Designing an antibody Fv against a bacterial 4'-phosphopantetheinyl transferase domain

The starting design is an antibody Fv, a pair of heavy-chain and light-chain variable domains, placed against a largely helical face of a bacterial 4'-phosphopantetheinyl transferase domain-containing protein. All structures here are computed, and every effect comes from comparing predicted interfaces, with nothing measured. Residues are numbered sequentially along each chain, without an antibody numbering scheme.

Target: MEILGVGTDIEIINSFRAKPYDGHKVLYNKIFSKAEISYCLNKNDSYASFAGKFCAKEAVIKAFKHTNLFDIISVEIINNANGEPEAFTNGNKLHCFLSISHTNDQALAFCVAYA

Starting design: VH: EVQLQESGPSLVKPSQTLSLTCSVTGDSITDYFWSWIRKFPGNKLEYMGYINTAGSAYYHPSLKSRISITRDTSKNQYYLQLNSVTTEDTATYYCARDDDPYWGQGTSVTVSS VL: DIVLTQSPATLSVTPGDSVSLSCRASQSIDRVLHWYQQKSHESPRLLIKYANKLESGIPSRFSGSGSGTDFTLSINSVETEDFGMYFCQQGYYNPWTFGGGTKLEIK

Structure prediction before any mutation:
């Protein structure tokens, strides 16, 4: 297995709470896909989930910067049946390992792209 | 006030391409997700697909080989193209804004020779 | 595809009755279930988002409940304007799907 890149990102969750979805839909629609928004709004702490998804998208972009094809909206983070995050672009699963964690105050994600 | 209006032919022959336009006023089409939904005779609804804020489209898997959703941001319009239609594509077609759903009035399309 | 089964197919009631409409999903969709009303010759109108969130401008006699696979739309004291079709729609799994509908009609 060849590692093609690594990426990480960390975000303050309160940055997302300060700009809630209902008052900032245009901002969220330019960052998150419909599926990501639906997933996060369904969670008990929506903004921890939004921060986690944002971190994951940024980590993926950093891990795949050798492709130059990614902006944040084009990367989609979808949880599988086991609740594990997976990254997609245009419906195609990306070859990477992806992990998301958060505390009460911060979210972080780590991505390893592989061949 | 957000308004959506479908336009296009009411009759299309089998094997031809169905082309519909949704004209949007009150919002910029680059700020929201915009969808096409159809209602078959017998009141069955099918979500056909949508276009995101960057102009990328996502389709129902059963339609993926023959559907296209595109937009023209200068006209604030988005479009449905459905190739190789059959009589089973006869339906009322709606355009809609997905997040805070505003629907058009619907346009009835019959596929018949 | 996630199949949404709505029951009953038809519900005949007198104005003033309280009713419940059922939507059952073929597998868990958590709370990502939306309810629409469609009257004859009109576009669908969103009533409830995420199982229980009433949309702005929708009368408070409408309410929703449920999560997982079993969902209910309730109408407390049906009014004559409420007769028509009711559809559930899931947004949890692609492709997004609709139920077959329940017709609410005057008895």

The heavy chain covers the target from Lys25 to Ile37. In CDR-H1, Asp31 and Tyr32 lie against target Val26, Asp31 also pairs with target Lys30, and Phe33 rests across the middle of the site. CDR-H2 meets target Asn29, Lys30 and Lys34, while CDR-H3 reaches target Lys34 through Asp98 and forms a salt bridge to target Lys25 through Asp99. The light chain gathers Asp30, Arg31 and Val32 around target Asn42, with Tyr50 against target Leu41 and Trp96 against target Lys34.

Round 1. The mutation is heavy-chain Tyr32→Phe, in CDR-H1, where the tyrosine leans on target Val26. The ranking is essentially unchanged, and the starting design is kept. Phenylalanine makes the same contact, although light-chain Arg31 loses its hydrogen bond to the backbone of target Asn42. The tyrosine hydroxyl seems to contribute little here.

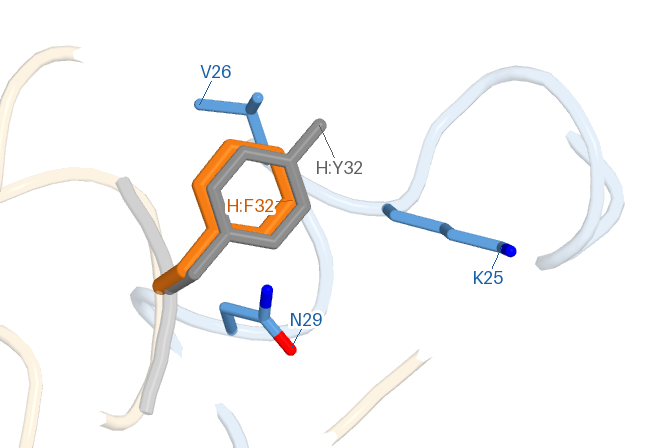
Heavy-chain Tyr32→Phe near target Lys25, Val26 and Asn29, with the old side chain in gray, the new one in orange and target residues in blue. Here and below, any dashes link polar atoms that lie close in one sampled model; only those that persist from model to model count as bonds in the text.

Round 2. Heavy-chain Thr53→Val alters a CDR-H2 residue that touches target Asn29 and Lys30 and hydrogen-bonds to the Asn29 backbone. The variant ranks worse and is dropped. Valine still touches Asn29, but the hydrogen bond and the Lys30 contact go, as does the salt bridge from heavy-chain Asp31 to Lys30. A new bridge from heavy-chain Asp100 to target Lys25 does not compensate. Valine has threonine's shape with a methyl in place of the hydroxyl, so that hydroxyl is probably what is missed.

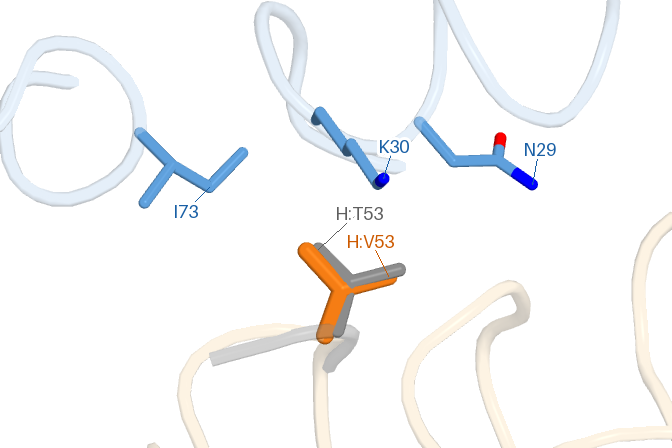
Heavy-chain Thr53→Val with target Asn29, Lys30 and Ile73.

Round 3. Light-chain Tyr93→Gly removes a CDR-L3 ring that has no lasting contact with the target. This design comes out ahead in the prediction and becomes the best design so far. Glycine makes no steady contact either, but target Lys25 switches its salt bridge from heavy-chain Asp99 to Asp100. Local contacts do not explain the gain; glycine may let the loop settle differently.

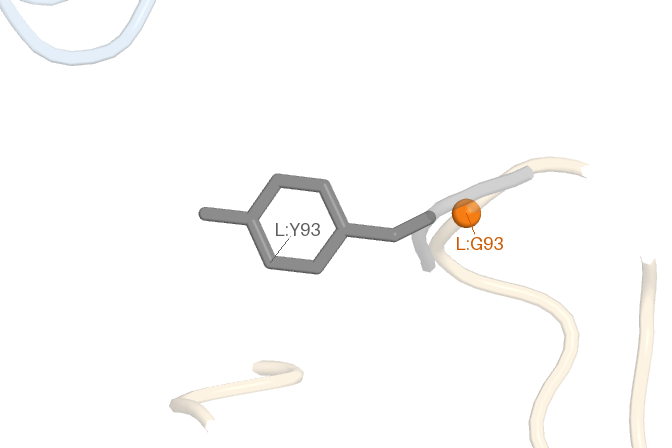
Light-chain Tyr93→Gly, with no target residue near enough to be drawn.

Round 4. Heavy-chain Tyr50→Phe takes the hydroxyl off a CDR-H2 ring that lies against target Lys34. Computed binding goes down sharply, and tyrosine stays. The variant cannot be placed reliably on the target, so its contacts are unknown. Since only the hydroxyl differs, it likely provides a polar anchor near Lys34. The same chemical change made little difference in round 1, which shows how much the surroundings matter.

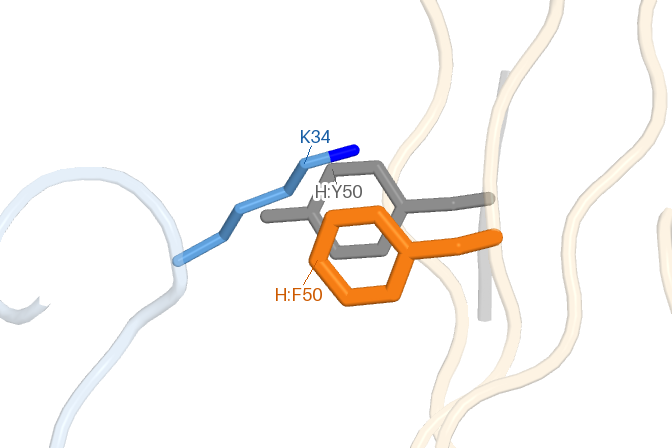
Heavy-chain Tyr50→Phe, overlaid on the earlier design's pose, with target Lys34.

Round 5. Heavy-chain Thr53→Glu puts an acid where threonine touches target Lys30 and bonds to the backbone of target Asn29. The design ranks far lower and is discarded. No dependable binding arrangement emerges. A nearby lysine might seem to invite glutamate, but its carboxylate cannot donate a hydrogen bond as threonine can, and the longer side chain may not fit.

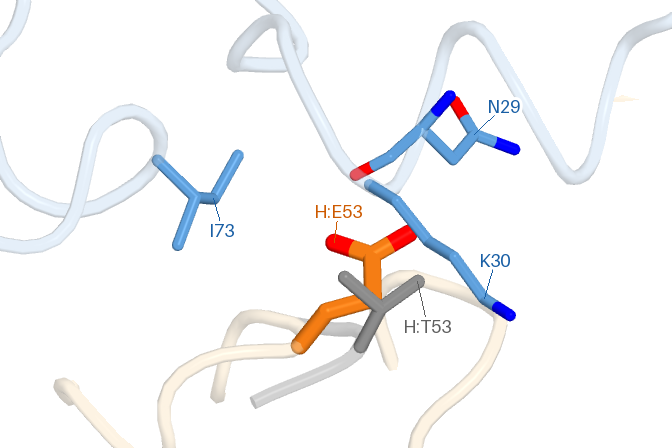
Heavy-chain Thr53→Glu beside target Asn29, Lys30 and Ile73.

Round 6. In CDR-L1, light-chain Val32→Glu replaces a small nonpolar residue nestled against target Asn42. Predicted binding is much weaker, so valine is retained. Glutamate does touch target Ser38 and forms hydrogen bonds to both Ser38 and Asn42. These neutral partners probably cannot repay the cost of stripping water from a charged group. Added hydrogen bonds need not improve a design.

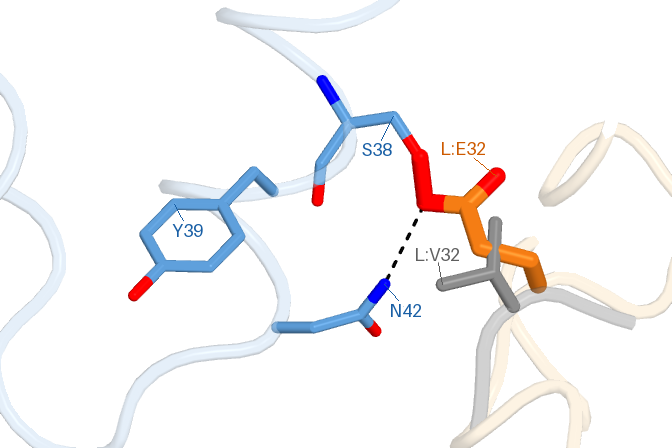
Light-chain Val32→Glu with target Ser38, Tyr39 and Asn42.

Round 7. Heavy-chain Thr53→Val returns, now alongside light-chain Gly93, replacing the threonine that contacts target Asn29 and Lys30. It comes out behind in the prediction and is not kept. As in round 2, valine retains only its contact with Asn29, and heavy-chain Asp31 loses its salt bridge to Lys30. The repeat on a different background supports the inference that the hydroxyl holds this corner together.

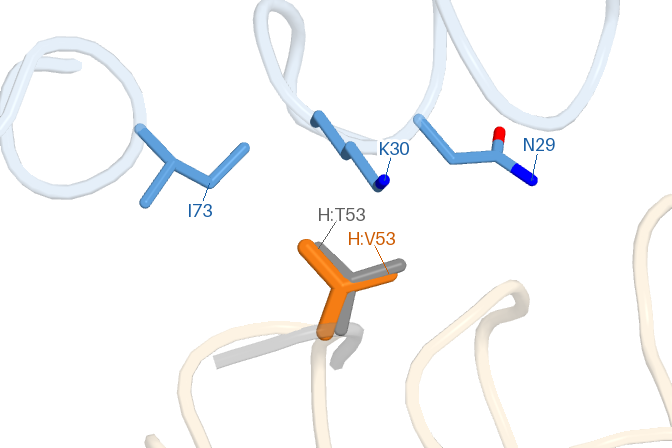
Heavy-chain Thr53→Val next to target Asn29, Lys30 and Ile73.

Round 8. Light-chain Trp96→Tyr changes the CDR-L3 ring that sits against target Lys34. The variant ranks higher, and Tyr96 joins Gly93 in the best design so far. Tyrosine keeps the Lys34 contact. The backbone of heavy-chain Asp99 gains a hydrogen bond to target Lys25, while those from the heavy-chain Asp31 backbone to target Asn29 and from heavy-chain Tyr47 to Lys34 disappear. The smaller ring may accommodate the lysine better and let the heavy chain shift.

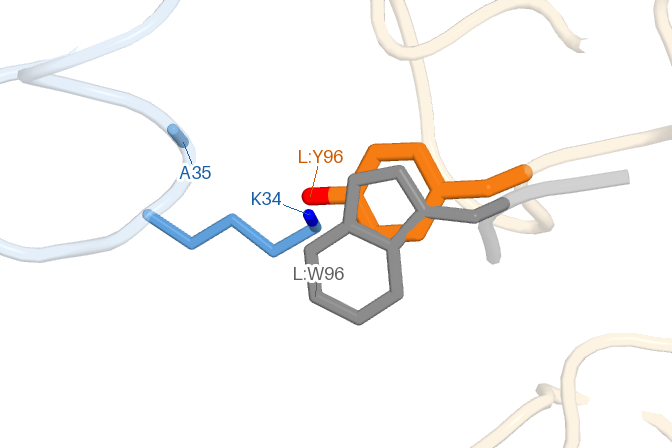
Light-chain Trp96→Tyr with target Lys34 and Ala35.

Round 9. Heavy-chain Tyr58→Arg concerns a CDR-H2 residue that only grazes Glu76, on a target strand. Computed binding goes down, and the mutation is set aside. Arginine does form a salt bridge with Glu76, but the backbone bond from heavy-chain Asp99 to target Lys25 is lost as that from heavy-chain Asp31 to target Asn29 returns. An ion pair at the rim competes with water and may be worth too little to offset this shift.

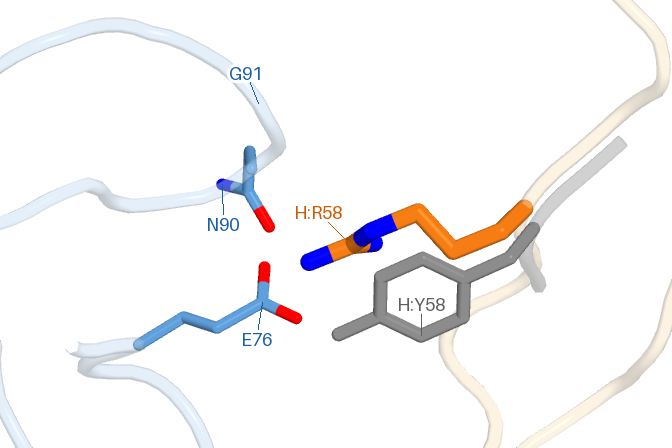
Heavy-chain Tyr58→Arg with target Glu76, Asn90 and Gly91.

Round 10. Heavy-chain Ala54→Gly trims a CDR-H2 methyl group in faint contact with target Asp71 and Ile73. The result ranks lower, so alanine remains. Glycine brushes only Ile73, and the backbone bonds of heavy-chain Asp99 and Asp31 trade places as in round 9. Such light contacts explain little, but glycine could loosen the loop that positions heavy-chain Thr53.

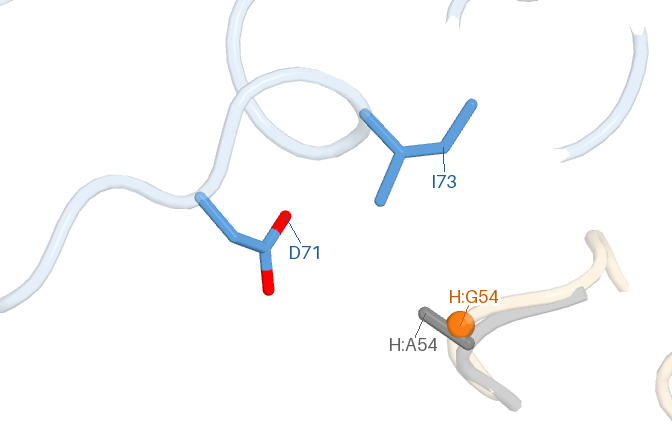
Heavy-chain Ala54→Gly near target Asp71 and Ile73.

Round 11. Heavy-chain Asn52→Asp adds a charge to a CDR-H2 residue that just reaches target Ile73. This version ranks worse and is not carried forward. Aspartate has the same marginal contact, but its neighbor Thr53 stops touching target Lys30, and the same exchange of backbone bonds recurs. A carboxylate gains nothing obvious beside isoleucine, and the lost amide may have helped shape the loop.

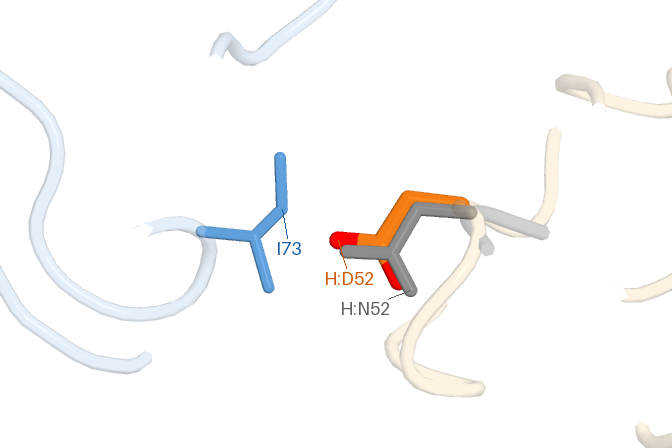
Heavy-chain Asn52→Asp with target Ile73.

Round 12. Light-chain Arg31→Val replaces a CDR-L1 residue that hydrogen-bonds to target Asn42 through its own backbone and also bonds to the backbone of Asn42. Predicted binding is weaker, and arginine stays. Valine hardly reaches Asn42, and the heavy-chain backbone bonds swap again. A short nonpolar side chain apparently cannot sustain this polar attachment. Because that swap accompanies several unrelated mutations, it may reflect a general shift of the pose.

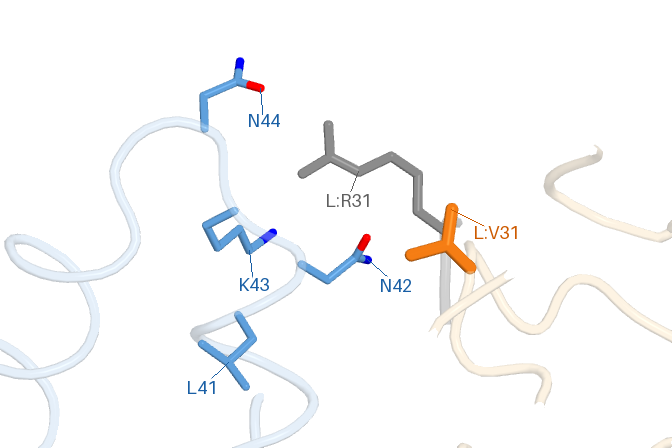
Light-chain Arg31→Val with target Leu41, Asn42, Lys43 and Asn44.

Round 13. Next door, light-chain Asp30→Trp replaces an acid that hydrogen-bonds to target Asn42. The variant comes out behind in the prediction and is dropped. Tryptophan lies against target Tyr39 and Asn42 without that bond. Meanwhile heavy-chain Asp99 gives up its hydrogen bonds to target Tyr21 and Lys25 and pairs with target Lys34. Extra surface seems a poor substitute for well-placed polar contacts here.

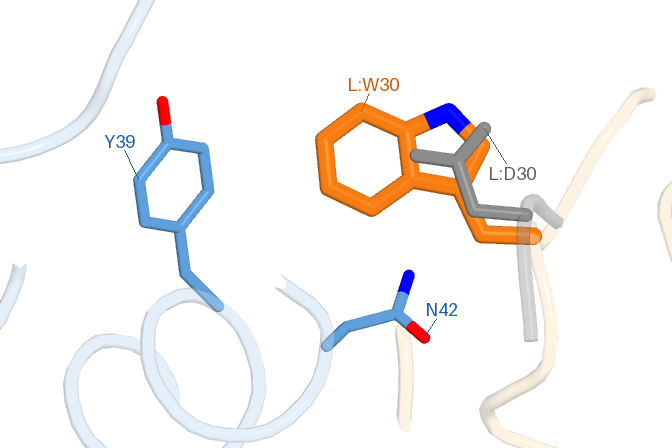
Light-chain Asp30→Trp beside target Tyr39 and Asn42.

Round 14. Heavy-chain Asp99→Ser shortens a CDR-H3 residue whose side chain now hydrogen-bonds to target Tyr21 and whose backbone bonds to target Lys25. The design ranks far worse, leaving aspartate in place. Its position on the target is too uncertain to read contacts from. Serine may be too short to reach Tyr21, and it removes a negative charge facing a lysine-rich surface.

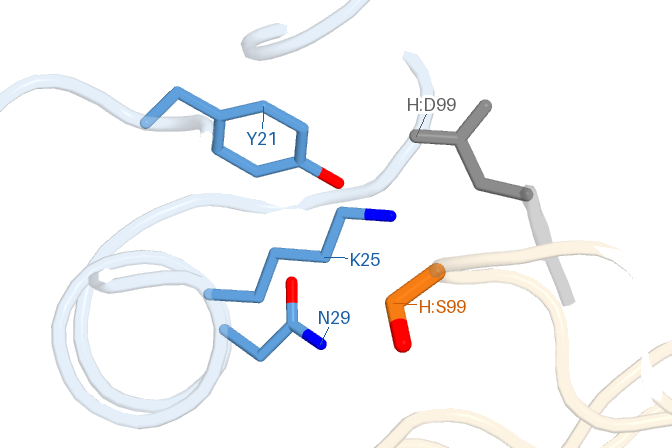
Heavy-chain Asp99→Ser, overlaid on the earlier design's pose, with target Tyr21, Lys25 and Asn29.

Round 15. Heavy-chain Phe33→Leu changes the CDR-H1 ring that spans target Asn29, Ser33, Lys34 and Ile37. Computed binding goes down, so phenylalanine is kept. Leucine holds on to Asn29 and Lys34 but loses Ser33 and Ile37. Both side chains are hydrophobic, which suggests that the breadth of the flat ring is what suits this patch.

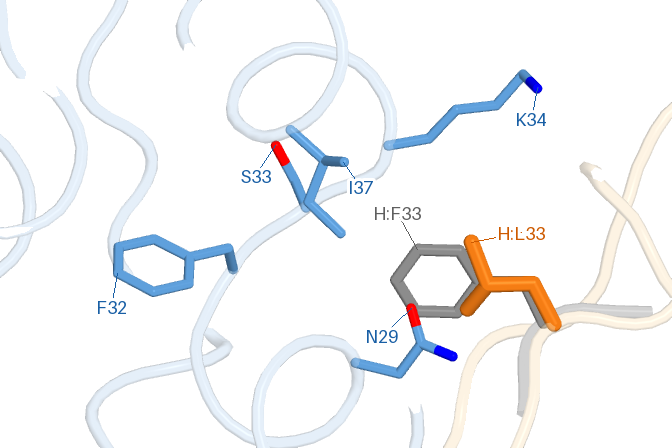
Heavy-chain Phe33→Leu with target Asn29, Phe32, Ser33, Lys34 and Ile37.

Round 16. Heavy-chain Asp99→Leu puts a nonpolar side chain where aspartate bonds to target Tyr21 and, through its backbone, Lys25. It ranks lower and is not adopted. Leucine loses those bonds and settles against target Lys34 and Ile37. Heavy-chain Tyr47 regains its hydrogen bond to Lys34, while the light-chain Arg31 backbone loses its bond to target Asn42. Nonpolar contact may explain why leucine costs less than serine, though neither replaces the carboxylate.

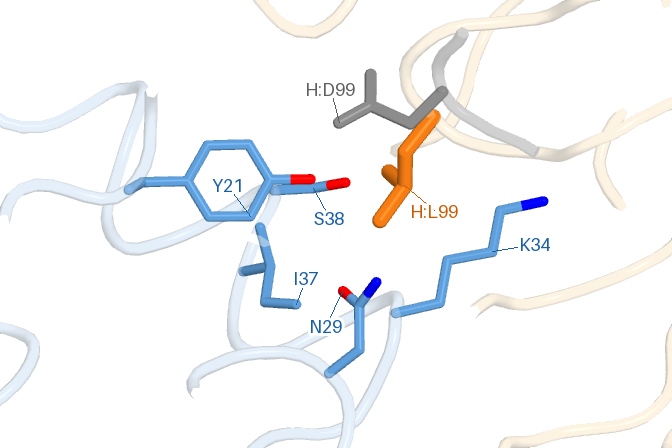
Heavy-chain Asp99→Leu among target Tyr21, Asn29, Lys34, Ile37 and Ser38.

Round 17. Heavy-chain Asp98→Thr neutralizes a CDR-H3 residue that now both touches target Lys34 and forms a salt bridge with it. Predicted binding is far weaker, and aspartate is retained. The prediction yields no trustworthy placement of the variant. Lys34 is surrounded by the binder's aromatic rings, and a lysine sheltered this way probably needs an opposite charge close by.

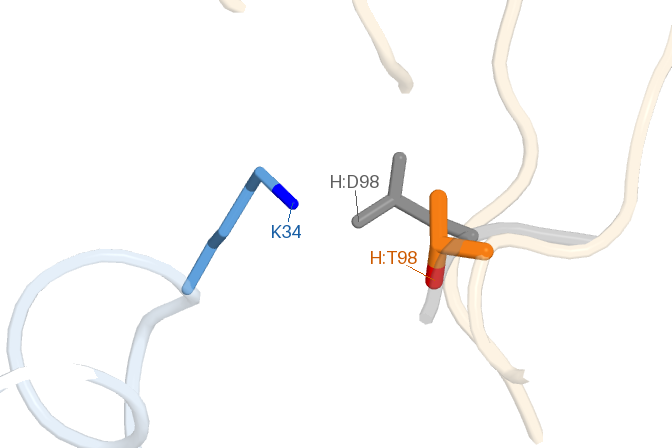
Heavy-chain Asp98→Thr, overlaid on the earlier design's pose, with target Lys34.

Round 18. Heavy-chain Tyr32→Arg exchanges the CDR-H1 ring resting on target Val26 for a long, basic side chain. The variant ranks better and becomes the best design so far. Arginine keeps the Val26 contact, extends along target Lys25 and hydrogen-bonds to target Asn29. Heavy-chain Asp99 draws closer to target Tyr21, and light-chain Lys49 forms a salt bridge with target Asp22. Heavy-chain Phe33 loses target Ile37, and heavy-chain Asp100 loses its bridge to Lys25. Arginine's reach and hydrogen bonding, which phenylalanine could not offer, plausibly outweigh having its charge near that of Lys25.

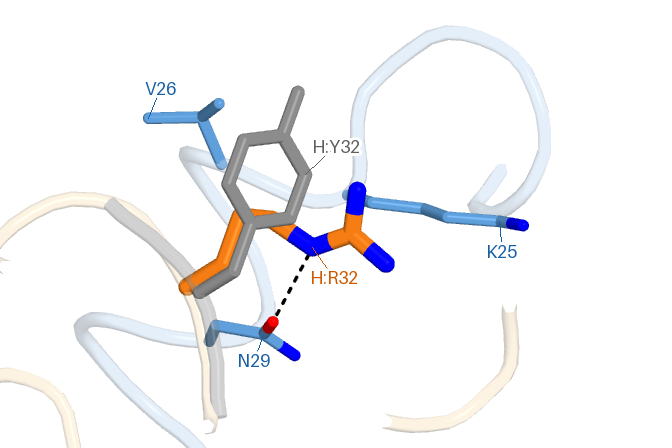
Heavy-chain Tyr32→Arg with target Lys25, Val26 and Asn29.

The best design overall carries heavy-chain Tyr32→Arg + light-chain Tyr93→Gly + light-chain Trp96→Tyr. It ranks far higher than the starting design, and its interface is predicted with confidence.

Final design: VH: EVQLQESGPSLVKPSQTLSLTCSVTGDSITDRFWSWIRKFPGNKLEYMGYINTAGSAYYHPSLKSRISITRDTSKNQYYLQLNSVTTEDTATYYCARDDDPYWGQGTSVTVSS VL: DIVLTQSPATLSVTPGDSVSLSCRASQSIDRVLHWYQQKSHESPRLLIKYANKLESGIPSRFSGSGSGTDFTLSINSVETEDFGMYFCQQGYGNPYTFGGGTKLEIK

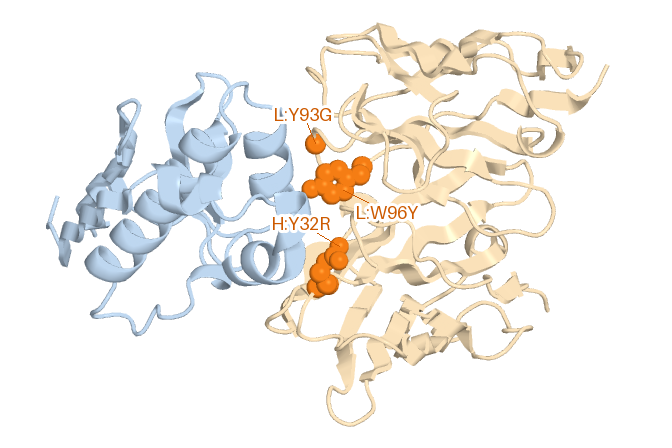
The whole final complex, with the target in pale blue, the binder in pale orange and the side chains that differ from the start as orange spheres.

The predictions favor a binder built around target Lys34. Heavy-chain Asp98 supplies the opposite charge, while heavy-chain Phe33, Tyr47 and Tyr50 and light-chain Tyr96 surround the lysine with rings. Heavy-chain position 33 does better with phenylalanine than leucine, and light-chain position 96 with tyrosine than tryptophan. Heavy-chain Tyr50 appears to need its hydroxyl, and in the final model it hydrogen-bonds to the Lys34 backbone.

Along the target stretch from Tyr21 to Lys30, the predictions favor well-fitted polar side chains on the heavy chain: aspartate at 99 for Tyr21, arginine at 32 for Val26 and Asn29, and threonine at 53 for the Asn29 backbone, with Asp31 paired to Lys30. Around target Asn42, they favor hydrogen bonds from light-chain Asp30 and Arg31 beside a small, uncharged Val32. Away from direct contact, glycine is preferred to tyrosine at light-chain position 93.

The largest predicted losses come from neutralizing heavy-chain Asp98, putting serine at heavy-chain 99, removing the heavy-chain Tyr50 hydroxyl, or placing glutamate at heavy-chain 53 or light-chain 32. The predictions also favor leaving heavy-chain Asn52, Ala54 and Tyr58 as they are, and they argue against trading established polar contacts for extra bulk or a salt bridge at the rim.